# Designing a nanobody against an ABATE domain

A lone aspartate was the only charged residue in an otherwise largely hydrophobic site, formed by helices and loops of an ABATE domain-containing protein from Actinomycetes. The binder was a nanobody of 116 residues. All structures and effects here came from computation, and real binding may differ.

Target sequence: MDDGAAMPAAARLIRDFVNTVEPQIDHETLTSADHLRDWFVERQLMPAGTQLGPADLDLAVTVREGLRAVLLGHAG

Starting nanobody: QVQLQESGGGLVQPGGSLRLSCAASGDISSIFLLGWYRQSPGKQRELVATILAFLSAGHVYSVKGRFTISRENAKNAWYLQMNSLKPEDTGVYYCHALLLSGSESWGQGTQVTVSS

Folding the sequences together gives this model.
Amino acid sequence: MDDGAAMPAAARLIRDFVNTVEPQIDHETLTSADHLRDWFVERQLMPAGTQLGPADLDLAVTVREGLRAVLLGHAG
Amino acid sequence: QVQLQESGGGLVQPGGSLRLSCAASGDISSIFLLGWYRQSPGKQRELVATILAFLSAGHVYSVKGRFTISRENAKNAWYLQMNSLKPEDTGVYYCHALLLSGSESWGQGTQVTVSS
Repeated sequence: MDDGAAMPAAARLIRDFVNTVEPQIDHETLTSADHLRDWFVERQLMPAGTQLGPADLDLAVTVREGLRAVLLGHAG
Repeated sequence: QVQLQESGGGLVQPGGSLRLSCAASGDISSIFLLGWYRQSPGKQRELVATILAFLSAGHVYSVKGRFTISRENAKNAWYLQMNSLKPEDTGVYYCHALLLSGSESWGQGTQVTVSS
């Protein structure tokens, strides 16, 4: 692995978003729309008090799994 | 490479409303987050609203309850609806995109002035 090329902050963010679930131990971090909101608020990417609903959570999880598939397929 | 262009700013009296538009072009499918920031003179730029770019049917209310971010389903445009405007809302409003590639893009800014 080339450690001389530091991962951009946004790329680390994408990796961290994908890793909000750990399927091997049946662990899901994004268990509610409020937890999704808080995940982004903690990273200063979403204002506190933002109101997300169940549809936002469902779509975010769908996007996360799509990103996981792309990242796992990116084998060099 | 995504280019952002804001529009809709202007002068408005307290209590008024404005709708800002952010038109995006280029590699739109690479946008992960779309946000609006504002900067008042002498202050730091602050985040006003964020939407996951893929949430085409939904919208996210701002912290202040007076601002709503939304996306037009058929177009590469996002809106910030600002209601019940106050003088402290005065500032330059910037559209911002965070891309899946790790890049980010900023618009040029649009001035909003709330004054009687």

Numbering runs sequentially along each chain, not by an antibody scheme. Target residues are always labelled as such; all others belong to the nanobody. Each round changed the parent, meaning the best design up to that point.

## Round 1: L33A

L33 in CDR1 lay against target F40 and L45. With alanine there, predicted binding was weaker. The variant could not be placed reliably, perhaps because a methyl group was too short to bridge those two hydrophobic residues.

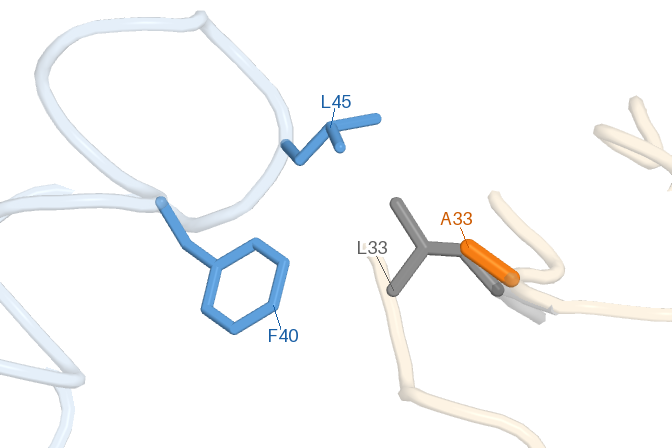
L33A beside target F40 and L45, with the old side chain gray, the new one orange and target residues blue. Dashes in these pictures mark polar contacts in a single prediction; the text goes by what most predictions agree on, which may be fewer bonds.

## Round 2: L98R

L98 in CDR3 only grazed target A10, L13 and L45. The swap to arginine was predicted to be severely damaging. No dependable binding mode emerged, probably because a long, charged side chain had no partner among these nonpolar neighbors.

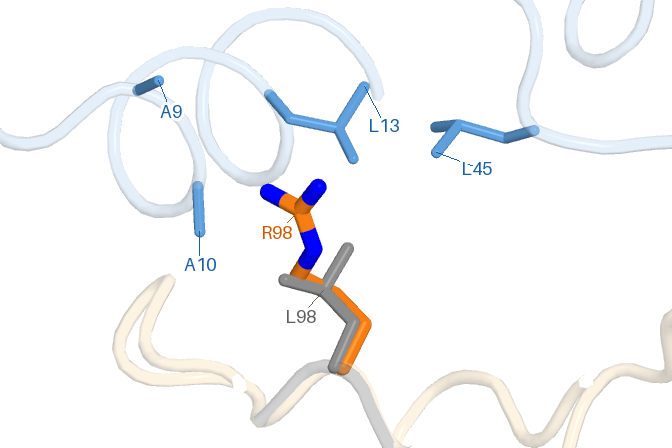
L98R laid onto the parent's pose, near target A9, A10, L13 and L45.

## Round 3: L98I

The same leucine, with its faint contacts to target A10, L13 and L45, became isoleucine. Predicted affinity rose sharply, and this design became the parent.

I98 settled against target L13 and L45. F32 also reached target L13, and G102 formed a backbone-to-backbone hydrogen bond with target A11. Isoleucine branches closer to the backbone than leucine, which may have improved both the local fit and the seating of CDR3.

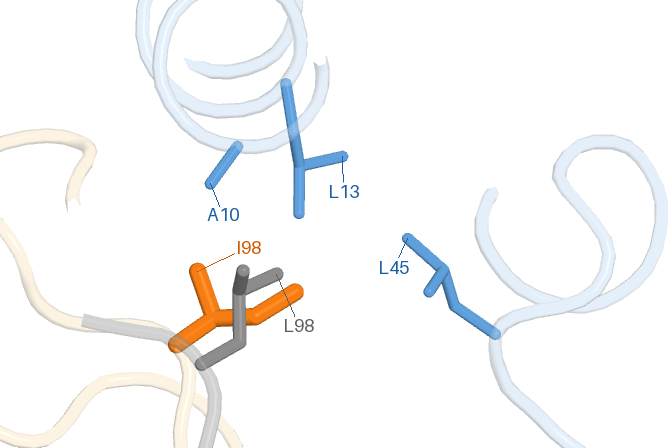
L98I with target A10, L13 and L45.

## Round 4: T50Y

T50 in CDR2 hydrogen-bonded to the backbone of target L45 and rested on target L45 and M46. The tyrosine variant was expected to be a weaker binder.

Y50 touched target L45 but lacked the hydrogen bond. Although E104 gained target A10, L33 lost target L45, and framework L47 lost target M46 and P47. The ring likely crowded a loop that threonine had fitted closely.

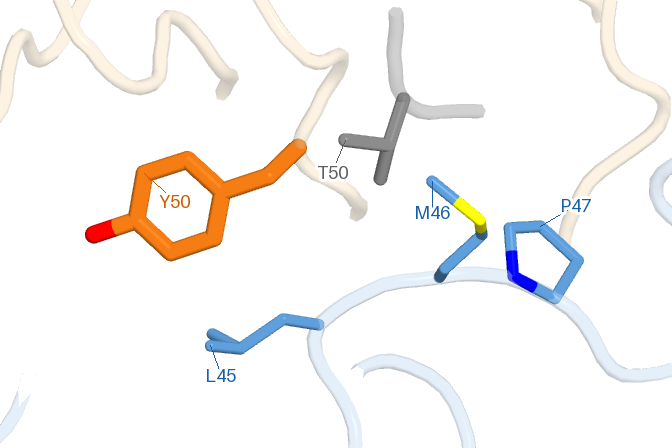
T50Y beside target L45, M46 and P47.

## Round 5: F32V

F32 in CDR1 nestled among target L13, I14, F17 and F40. Valine in its place was computed to be highly unfavorable, and the complex had no reliable arrangement. A small branched side chain presumably could not fill the space of an aromatic ring.

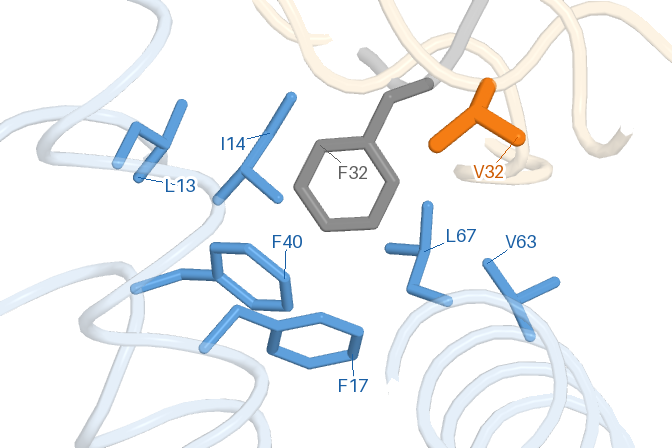
F32V among target L13, I14, F17, F40, V63 and L67.

## Round 6: L55P/S56T

In CDR2, L55 leaned on target D56 and L59, while S56 had no lasting contact. The pair was predicted to be tolerated, with essentially no change, and the parent stayed.

P55 made no consistent contact, T56 brushed target L59, and Y61 left target T50. The leucine's contacts therefore seemed dispensable, at least alongside T56.

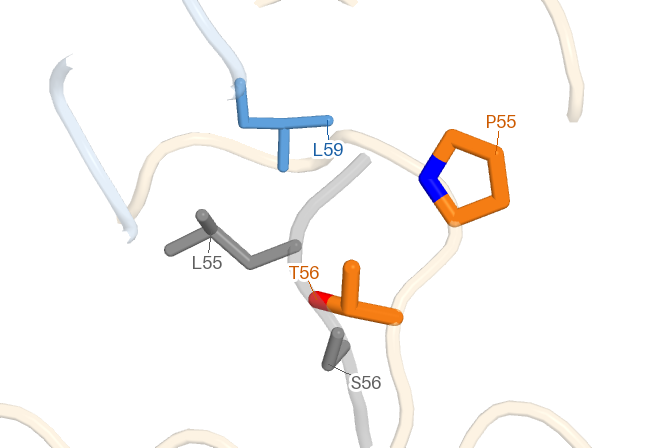
L55P/S56T near target L59, with the parent laid onto the new pose.

## Round 7: L55G/A57T

L55 still rested on target D56 and L59, and A57 had no regular partner. With glycine and threonine at these positions, predicted binding was stronger, and both swaps were carried forward.

The nanobody shifted. G55 held no contact, and T57 only skimmed target M46, T50 and L52. However, F54 gained target F17 and F40, and S56 hydrogen-bonded to target D56, while Y61 lost that bond and its contacts with target T50 and L52. A rearranged CDR2 may have seated F54 better among the aromatics, but neither swap was tested alone.

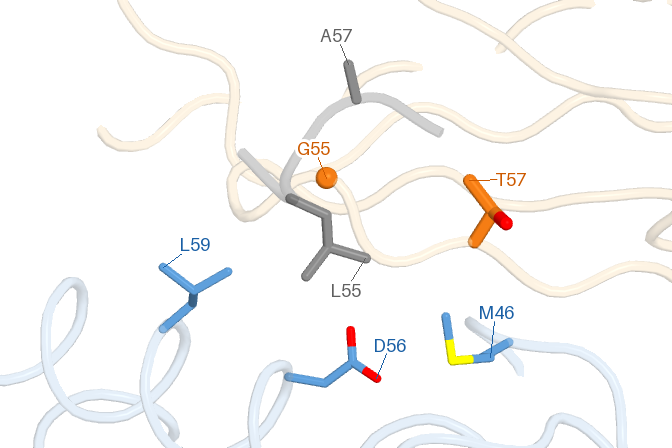
L55G/A57T with target M46, D56 and L59.

## Round 8: E104V

E104 in CDR3 lay against target A10. When it became valine, predicted affinity fell.

V104 scarcely reached that alanine. F54 gained target L36, but L33 lost target F40, and T50 no longer packed against target L45 and M46. Added hydrophobicity apparently did not make up for glutamate's fit.

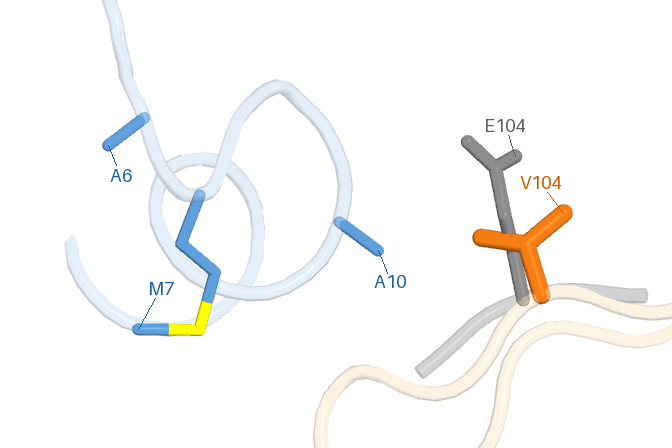
E104V near target A6, M7 and A10.

## Round 9: L99K

L99 in CDR3 made only glancing contact with target I14. Lysine was computed to be unfavorable.

K99 touched target I14 just as lightly, yet L33 lost target F40, I98 lost target L13, and E104 lost target A10. The leucine may have supported the loop's shape more than it gripped the target.

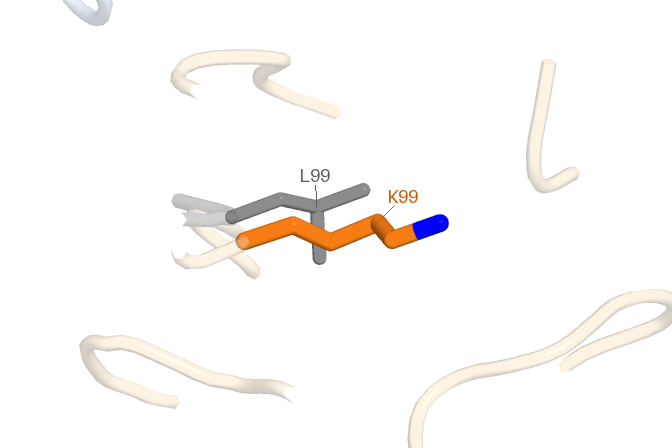
L99K, with no target residue close enough to be drawn.

## Round 10: L52E/S103T

L52 in CDR2 sat against target F40 and M46, and S103 in CDR3 grazed target A10. This double variant was expected to be a much weaker binder.

E52 brought a negative charge close to target D56, while T103 kept the faint contact. F54 lost target F17 and F40, and E104 lost target A10. Charge repulsion in a hydrophobic patch was a plausible cause, though the two swaps were not separated.

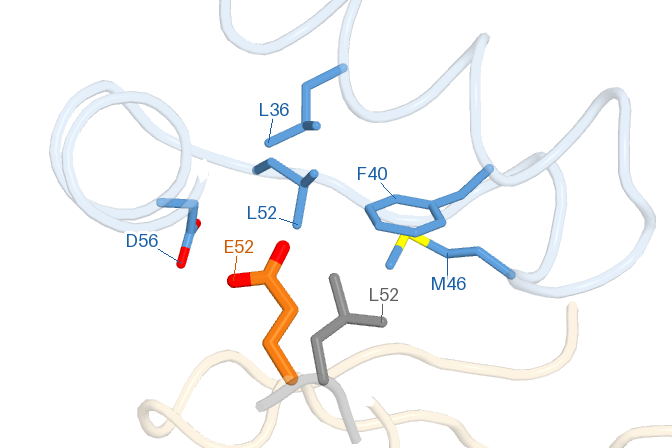
L52E among target L36, F40, M46, L52 and D56.

## Round 11: G58N

G58 in CDR2 lightly touched target M46, P47 and T50. Predicted binding was weaker with asparagine.

N58 packed against target M46 and P47, F54 gained target L36 and D56, and I98 gained target A10. Meanwhile, L33 lost target F40, and L47 and T50 lost their packing on target L45. The added side chain seemed to trade established contacts for less useful ones.

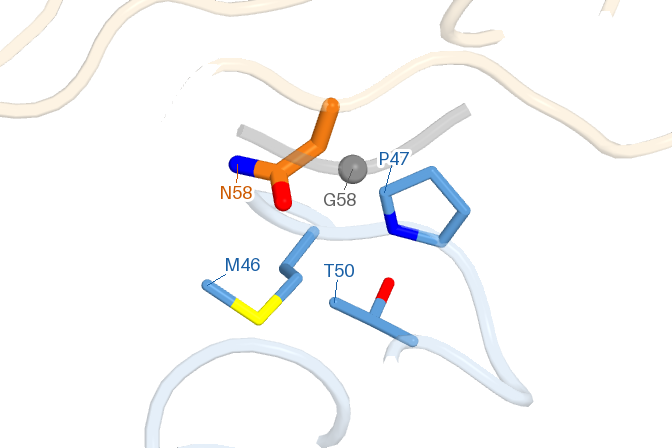
G58N beside target M46, P47 and T50.

## Round 12: G55L/S56K

G55 had no persistent contact, and S56 hydrogen-bonded to target D56. Together, leucine and lysine were predicted to be damaging.

The pose moved. L55 returned to target D56 and L59, and I98 gained target A10, but F54 left target F17 and F40. Despite its opposite charge, K56 formed no stable pair with the aspartate. Either swap could have undone the CDR2 arrangement.

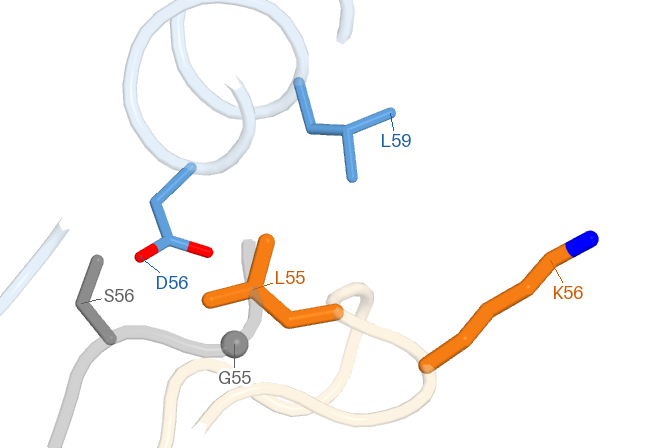
G55L/S56K near target D56 and L59, with the parent laid onto the new pose.

## Round 13: G58Q

G58, at the fringe of target M46, P47 and T50, was changed to glutamine. Predicted affinity dropped.

Q58 found no steady partner, the nanobody shifted, and S56 lost its hydrogen bond to target D56. Taken with G58N, this suggested that the loop depended on glycine's small size or backbone freedom.

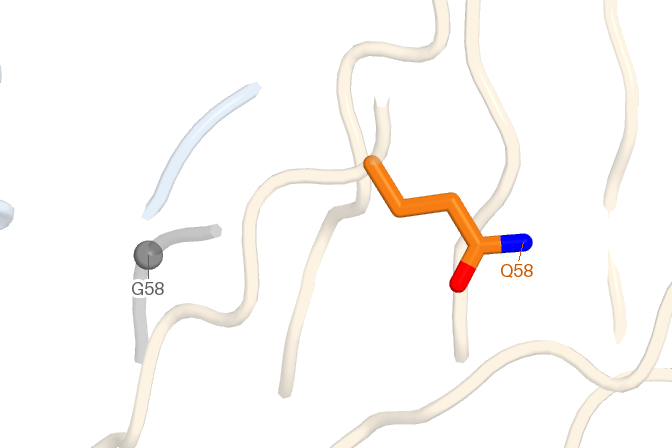
G58Q, with the parent laid onto the new pose and no target residue close enough to be drawn.

## Round 14: G102K

G102 in CDR3 shared a backbone hydrogen bond with target A11. The swap to lysine was computed to be unfavorable.

K102 lay against target A11 without that bond, F54 lost target F17, and E104 lost target A10. Glycine probably let the two backbones approach more closely.

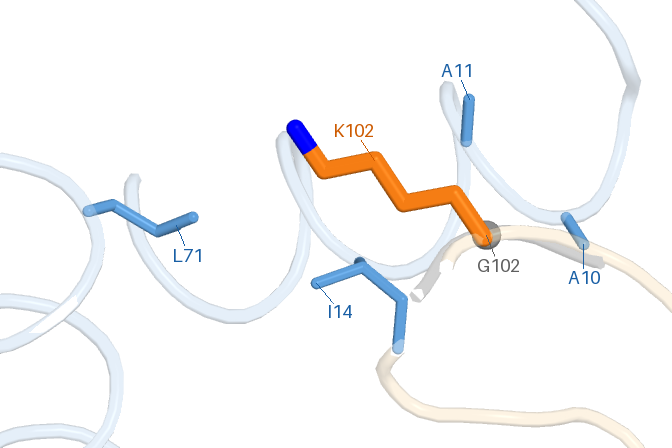
G102K near target A10, A11, I14 and L71.

## Round 15: T50Y/G55L

T50 held the backbone of target L45 and packed against target L45 and M46, whereas G55 had no regular contact. With both swaps, predicted binding was far weaker.

In a shifted pose, Y50 kept only its packing on target L45, and L55 touched target D56. Y61 gained target T50 and L52, and V63 gained target P47, but L47 lost target M46 and P47, and F54 lost target F17. These losses echoed rounds 4 and 12, so both swaps may have contributed.

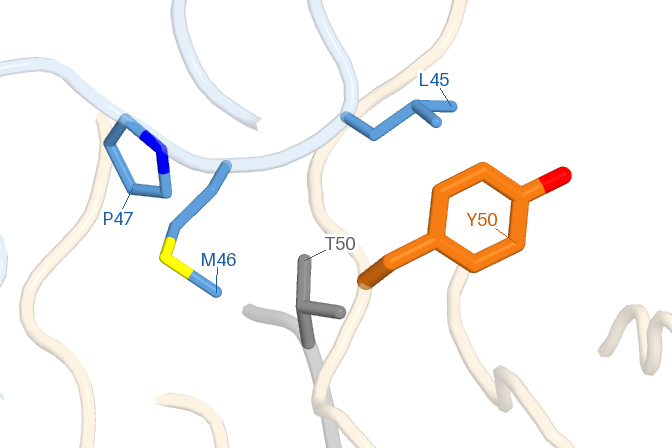
T50Y beside target L45, M46 and P47.

## Round 16: E104R

E104, resting on target A10, had its charge reversed by arginine. The variant was expected to be a weaker binder.

R104 still reached target A10, while the more distant F54 lost target F17. Local contacts did not explain this result.

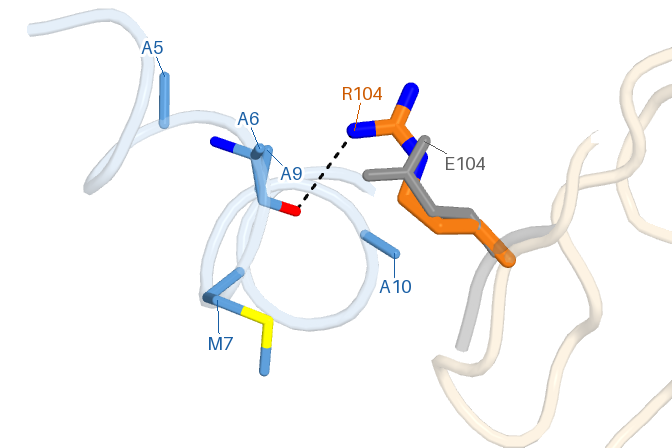
E104R near target A5, A6, M7, A9 and A10.

## The best design

The round 7 design, carrying L55G/A57T/L98I, was the best overall. Its predicted binding was much stronger than that of the starting nanobody, and its interface was modelled with confidence.

Its sequence: QVQLQESGGGLVQPGGSLRLSCAASGDISSIFLLGWYRQSPGKQRELVATILAFGSTGHVYSVKGRFTISRENAKNAWYLQMNSLKPEDTGVYYCHAILLSGSESWGQGTQVTVSS

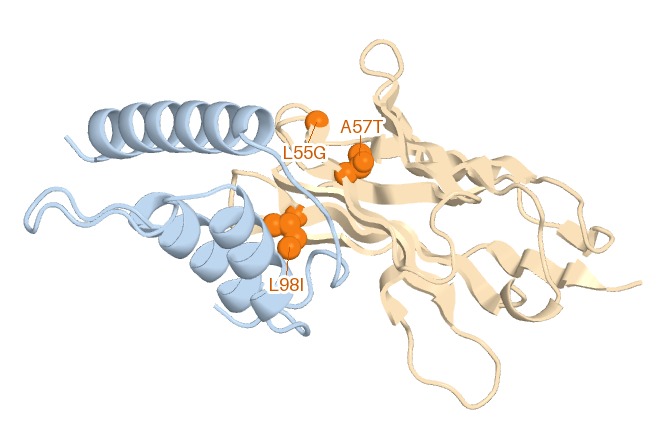
The whole complex, with the target pale blue, the nanobody pale orange and side chains that differ from the start as orange spheres.

## What this target wants from a binder

The predictions favored a well-fitted hydrophobic core: aromatic F32 among target L13, I14, F17 and F40, supported by L33, L52 and isoleucine at 98. F54 met target F17, F40, L59, A60 and V63, L47 covered the loop from target L45 to P47, and L100 lay on target L67, although these three positions were never varied.

Around that core, the predictions favored small residues making hydrogen bonds: T50 to the backbone of target L45, S56 to target D56, and G102 to the backbone of target A11. They also favored G55 together with T57, glycine at 58, leucine at 99 and glutamate at 104.

They disfavored shrinking 32 or 33, adding bulk at 50, 58 or 102, and placing positive charge at 98, 99 or 104. A negative charge near target D56 also looked risky, though it was tried only within a pair of swaps.